# Fitting a nanobody to a HicB-like antitoxin

The site on this target, a HicB-like antitoxin domain-containing protein, posed a mixed chemical problem. A binder had to cover aromatic side chains, satisfy exposed backbone groups and accommodate the acidic residues of a neighbouring helix and loop. All structures and binding outcomes described here were computed, not measured.

Target sequence: MKFAPKGKGSGVKSHIFKVVIEEDRFEDGRKAYHASCPALWGCHTWGHTAEEALANIQEAVELYVEDLRAAGEPIPVDPDRGAVEWPSPSVAINV

Starting nanobody: QVQLVESGGGLVQPGRSLRLSCAASGYSLSRIMTAWYRQAPGKQRELVASIMFPRITTYADSVKGRFTISRDNGKNTVYLQMNSLKPEDTAVYYCNVNGNEYWGQGTQVTVSS

Numbering runs sequentially along each chain, not by an antibody scheme. In the starting model, the nanobody's CDR1 and CDR3 gathered around target Trp41 and Gly42, CDR2 lay against target Trp46 and the helix bearing Tyr64, and the framework met target Phe26 and Glu27. Each mutant was made from the best design so far, called the template.

## 1. Arg31Asn/Met33Arg

In CDR1, Arg31 touched target Tyr64 and formed salt bridges with Asp67 and Glu73. Binder Met33 lay against target His44 and Trp46, its backbone hydrogen-bonded to Gly42. With both changes in place, predicted binding was far worse. No reliable pose emerged, so lost charge pairing and an awkwardly buried arginine both remained possible causes.

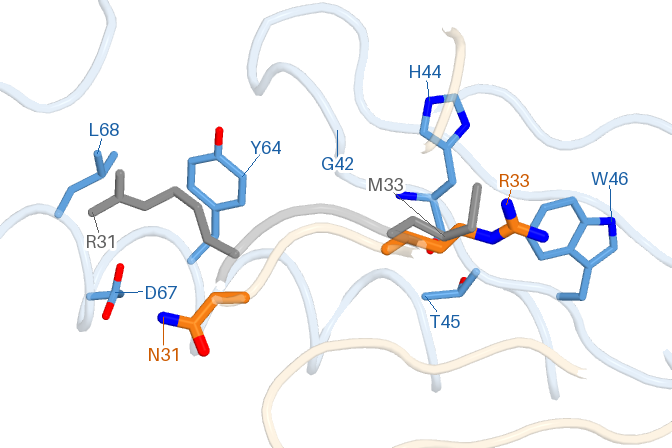
Arg31Asn/Met33Arg laid onto the template's pose near target His44, Trp46, Tyr64 and Asp67, with old side chains gray, new ones orange and target residues blue. Each close-up shows one of several predicted models, with close polar atoms joined by dashes; a bond that most other predictions lack is treated as absent in the text.

## 2. Arg55Asn

Arg55 in CDR2 formed a salt bridge with target Glu59. The mutant was expected to bind much less avidly than the template. Asn55 made no lasting contact, and neighbouring binder residues shifted along the helix. A short, neutral amide probably lacked the reach and charge that suited this acidic surface.

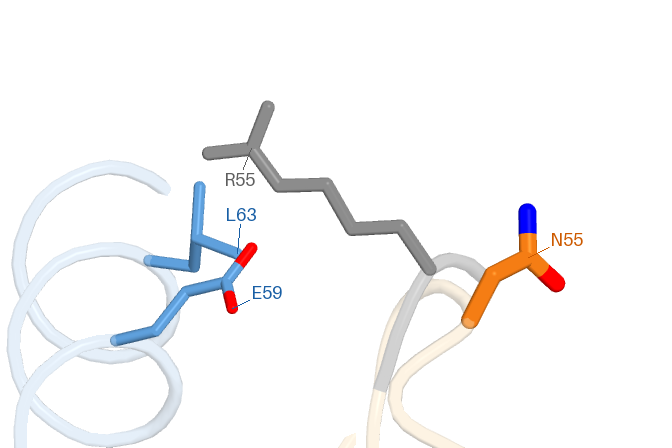
Arg55Asn beside target Glu59 and Leu63.

## 3. Ile32Phe/Met52Leu

Ile32 in CDR1 rested on target Trp41 and Gly42, while Met52 in CDR2 reached target Gly42, Cys43, Thr45 and Tyr64. Following these changes, the modelled complex was far less stable. The binder could not be placed with confidence. Either the bulkier ring or the branched leucine might have fitted poorly.

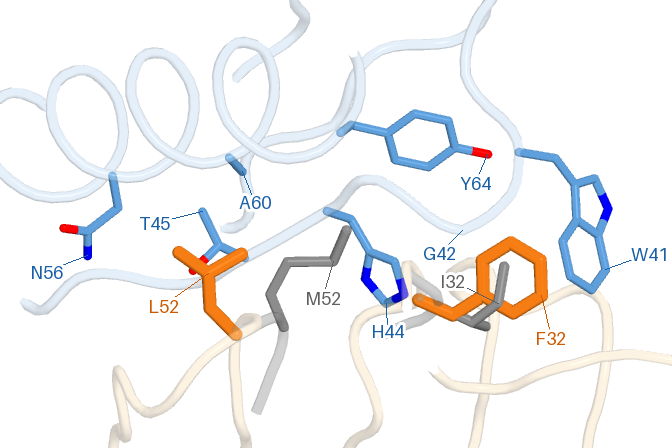
Ile32Phe/Met52Leu near target Trp41, Gly42, Thr45 and Tyr64.

## 4. Phe53Met/Glu101Ile

Phe53 in CDR2 covered Ala60, Leu63 and Tyr64 on the target helix, whereas Glu101 in CDR3 only grazed target Trp41. With this pair in place, the nanobody was predicted to bind far worse. Its pose was uncertain. Losing the ring against the helix was a plausible cause, but the two changes could not be separated.

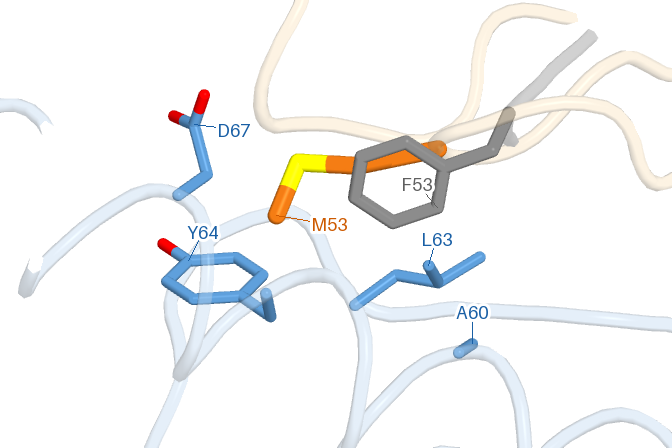
Phe53Met laid onto the template's pose beside target Ala60, Leu63, Tyr64 and Asp67.

## 5. Thr58Val

Thr58 in CDR2 touched target Phe26 and Trp46 and hydrogen-bonded to the latter's backbone. The valine mutant was expected to bind more avidly and became the template. Val58 kept both aromatic contacts without the hydrogen bond. Binder Ala35 gained contact with target Trp46, while binder Met52 and Ile56 left target Thr45. Between these rings, a methyl group apparently served better than a hydroxyl.

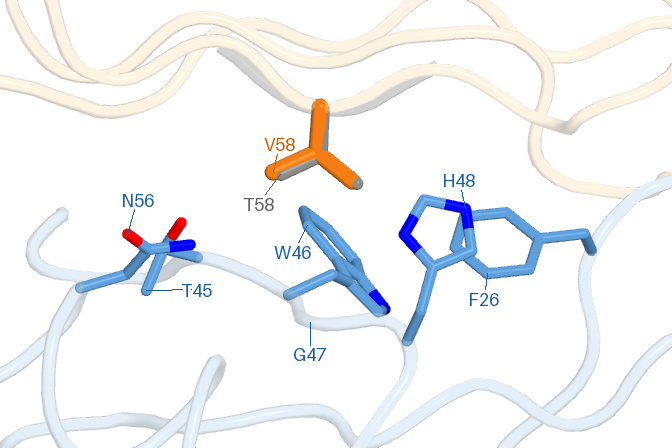
Thr58Val beside target Phe26, Thr45 and Trp46.

## 6. Tyr59Phe

Tyr59 in CDR2 hydrogen-bonded to target His48 through its backbone. Following the change, the complex was predicted to be about equally stable, and the template was kept. Phe59 preserved that bond, although binder Asp61 lost its own to His48. The tyrosine hydroxyl seemed to contribute little.

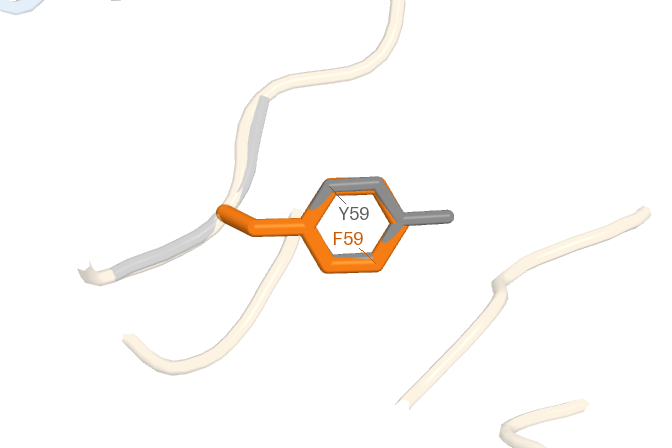
Tyr59Phe, with no target residue close enough to be drawn.

## 7. Arg31Phe/Val58Leu

Binder Arg31 lay along target Tyr64, Asp67 and Leu68, pairing its charge with Asp67 and Glu73. Binder Val58 sat against target Phe26 and Trp46. With both replaced, computed binding was far worse, and no dependable pose was found. As in mutant 1, the missing arginine was a suspect, though leucine might also have crowded the rings.

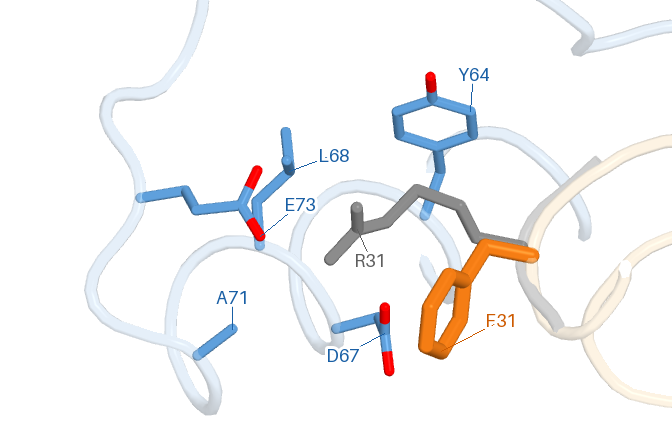
Arg31Phe laid onto the template's pose near target Tyr64, Asp67, Leu68 and Glu73.

## 8. Ala35Tyr/Asn98Lys

Ala35 in CDR1 touched target Trp46. Asn98 in CDR3 nestled against target Trp41 and Gly42, hydrogen-bonding to the Gly42 backbone and to His44. The mutant was expected to bind much less avidly than the template. Tyr35 found no steady partner, Lys98 touched target His34 and His44 without those hydrogen bonds, and framework Arg38 lost its salt bridge to target Glu27. The larger side chains may have displaced the binder.

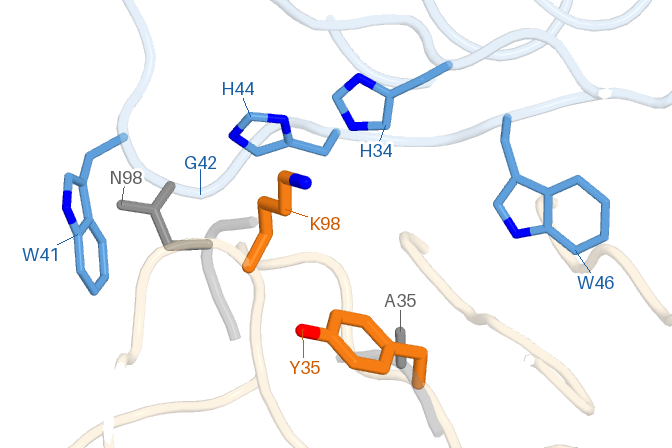
Ala35Tyr/Asn98Lys among target His34, Trp41, Gly42, His44 and Trp46.

## 9. Ile32Val/Ser50Asp

Binder Ile32 contacted target Trp41 and Gly42, and Ser50 in CDR2 adjoined target Trp46. After these changes, the computed complex was far less stable. There was no trustworthy pose to inspect, but burying a carboxylate against tryptophan would probably cost hydration with little return.

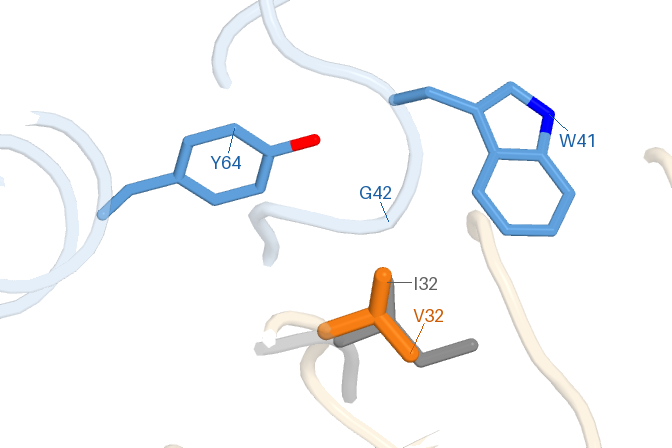
Ile32Val near target Trp41, Gly42 and Tyr64.

## 10. Met52Asn/Tyr59Lys

Binder Met52 touched target Gly42, Cys43 and Tyr64, while binder Tyr59 offered its backbone to target His48. With both changes in place, predicted binding was worse. Lys59 kept the backbone bond, and Asn52 hydrogen-bonded to target Thr45 and the His44 backbone. However, binder Phe53 left target Ala60 and Tyr64, and binder Asp61 lost its bond to His48. The new polar contacts apparently did not repay the lost packing.

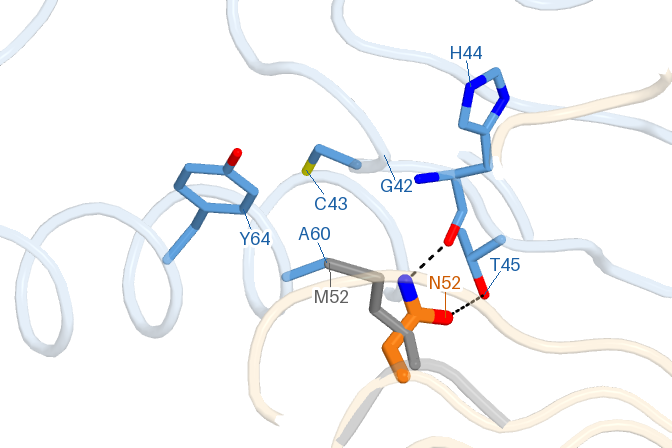
Met52Asn among target Cys43, His44, Thr45 and Tyr64.

## 11. Met52Trp

Here binder Met52, lodged against target Gly42, Cys43 and Tyr64, changed alone. The mutant was expected to bind far less avidly than the template. Its position on the target was unresolved, but the rigid indole was probably too large for the space methionine had occupied.

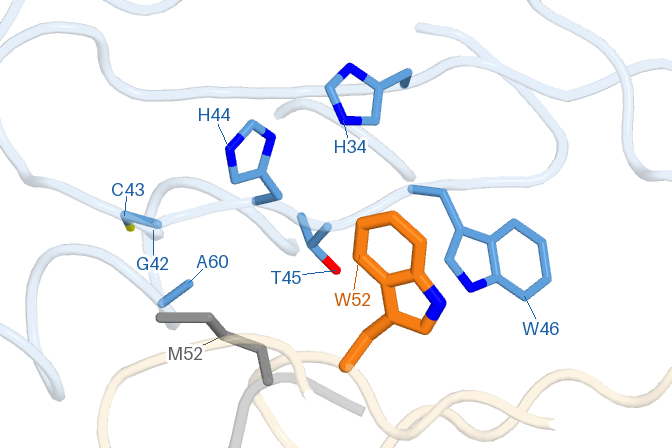
Met52Trp near target Gly42, Cys43, His44 and Thr45.

## 12. Ile32Ala/Asn98Phe

Binder Ile32 and Asn98 both contacted target Trp41 and Gly42, with Asn98 also hydrogen-bonding to Gly42 and His44. Following their replacement, the modelled complex was much less stable. Ala32 only brushed Gly42, Phe98 leaned on target His34 and His44, and binder Ala35 lost target Trp46. Reduced packing and missing hydrogen bonds could both have loosened the hold on this loop.

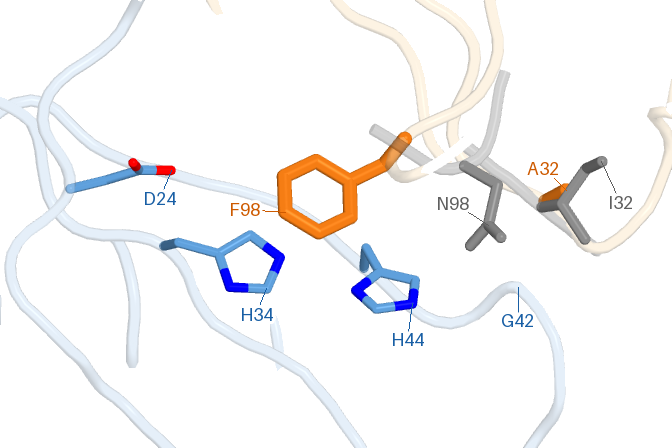
Ile32Ala/Asn98Phe near target His34, Gly42 and His44, with the template laid onto the mutant's pose.

## 13. Phe53Trp

Binder Phe53 lay across target Ala60, Leu63 and Tyr64. With tryptophan there, the nanobody was predicted to bind worse. Trp53 scarcely reached Leu63, which binder Pro54 now contacted, and binder Met52 lost target Gly42. The larger ring seemed unable to settle against the helix.

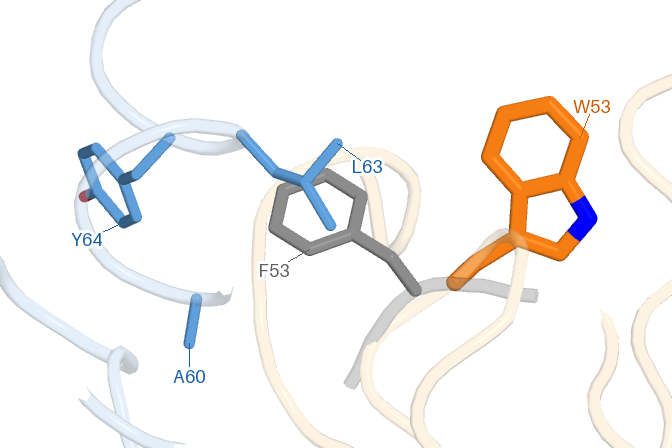
Phe53Trp beside target Ala60, Leu63 and Tyr64.

## 14. Ile32Val/Met33Gln

Binder Ile32 touched target Trp41 and Gly42. Its neighbour Met33 met target His44 and Trp46 and shared a backbone hydrogen bond with Gly42. The mutant was expected to bind more avidly, and both changes entered the template. The new residues kept all those contacts, while binder Arg31 lost its packing against target Asp67, so the contacts did not explain the gain. Glutamine might suit the partly polar surroundings of His44. The tolerance of Val32 here also pointed to Asp50 as the likelier problem in mutant 9.

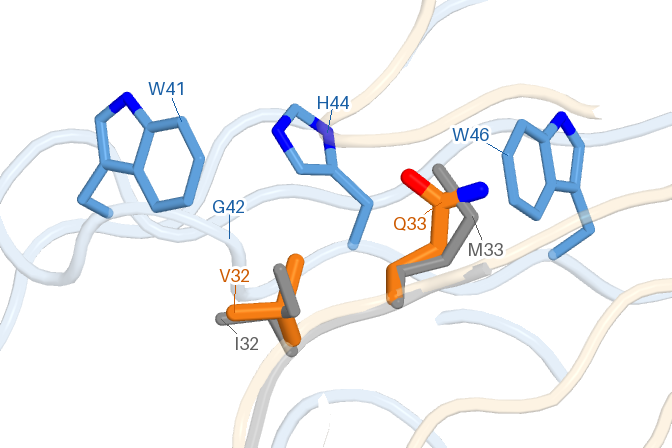
Ile32Val/Met33Gln against target Trp41, Gly42, His44 and Trp46.

## 15. Gln33Met/Met52Leu

Binder Gln33 contacted target Gly42, His44 and Trp46, and binder Met52 touched target Gly42, Cys43 and Tyr64. After these changes, the predicted complex was far less stable. Met33 retained glutamine's contacts, but Leu52 kept only Cys43 while adding target Ala60, and binder Ile56 lost target Asn56. Leucine, also present in mutant 3, plausibly had an unsuitable shape, although it was never tested alone.

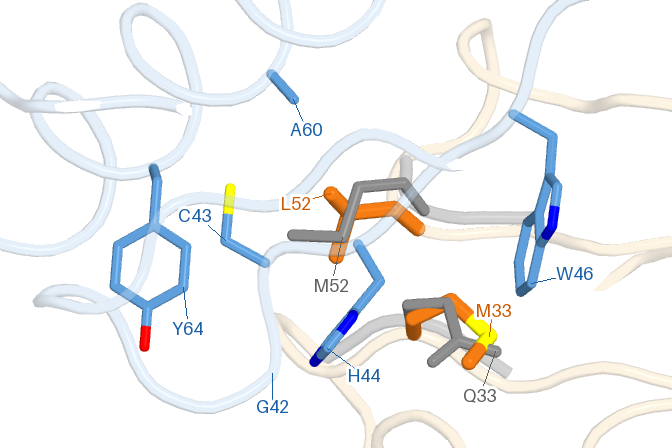
Gln33Met/Met52Leu among target Cys43, His44, Trp46, Ala60 and Tyr64.

## 16. Val32Leu/Pro54Asp

Binder Val32 rested on target Trp41 and Gly42, while Pro54 in CDR2 had no consistent target contact. With both changes in place, predicted binding was better, and the mutant became the template. Leu32 touched only Trp41, and Asp54 found no steady partner. Framework Glu46 gained contact with target Arg25, while binder Met52 lost target Gly42. These contacts offered no clear explanation, though a better fit to Trp41 or an altered CDR2 backbone was conceivable.

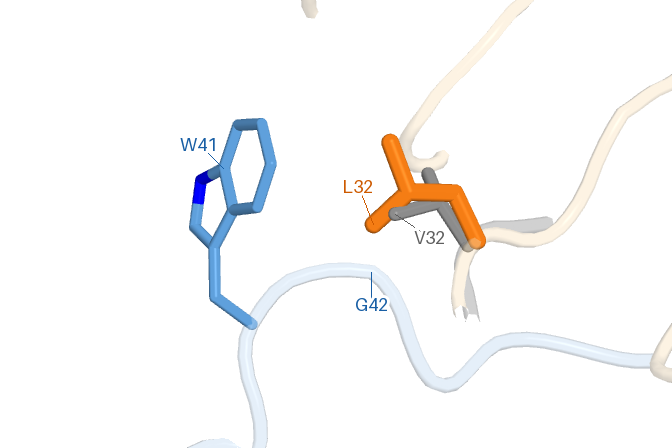
Val32Leu beside target Trp41 and Gly42.

## What the target wanted from a binder

The best design was mutant 16, carrying Ile32Leu/Met33Gln/Pro54Asp/Thr58Val relative to the start. It was predicted to bind far better than the starting nanobody, with a confidently modelled interface.

Final sequence: QVQLVESGGGLVQPGRSLRLSCAASGYSLSRLQTAWYRQAPGKQRELVASIMFDRITVYADSVKGRFTISRDNGKNTVYLQMNSLKPEDTAVYYCNVNGNEYWGQGTQVTVSS

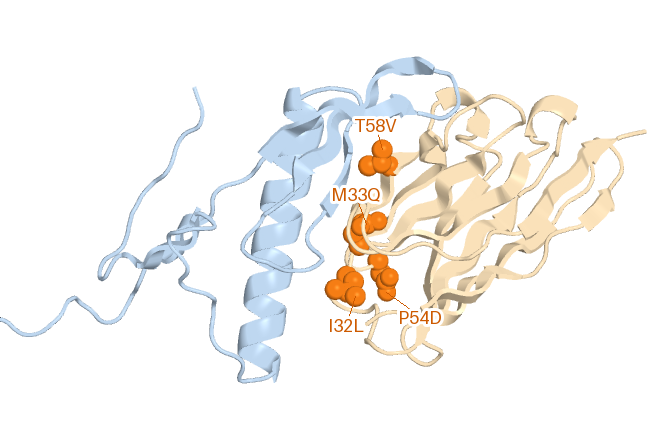
The final complex, with the target pale blue, the binder pale orange and side chains that differ from the start shown as orange spheres.

The predictions favored a compact, nonpolar valine at binder position 58 against target Phe26 and Trp46, the only gain traced to a single change. Around target Trp41 to His44, they favored a medium aliphatic residue at binder position 32, glutamine at 33 and the hydrogen-bonding Asn98. Leu32, Gln33 and Asp54 all arrived in paired changes, so their separate contributions remained unknown.

Toward the target helix, the predictions favored keeping the binder's flexible Met52, aromatic Phe53 and both Arg31 and Arg55. Arg31 still paired with target Asp67 and Glu73 in the final model. Arg55 instead lay against target Leu63 without its original salt bridge, so its length may have mattered as well as its charge. Framework contacts around target Phe26 and Glu27 persisted but were never tested directly.

The computed outcomes argued most directly against tryptophan at binder positions 52 and 53 and asparagine at 55. Paired changes also cautioned against replacing Arg31 or Asn98, and against putting bulk at position 35 or negative charge at 50 beside target Trp46.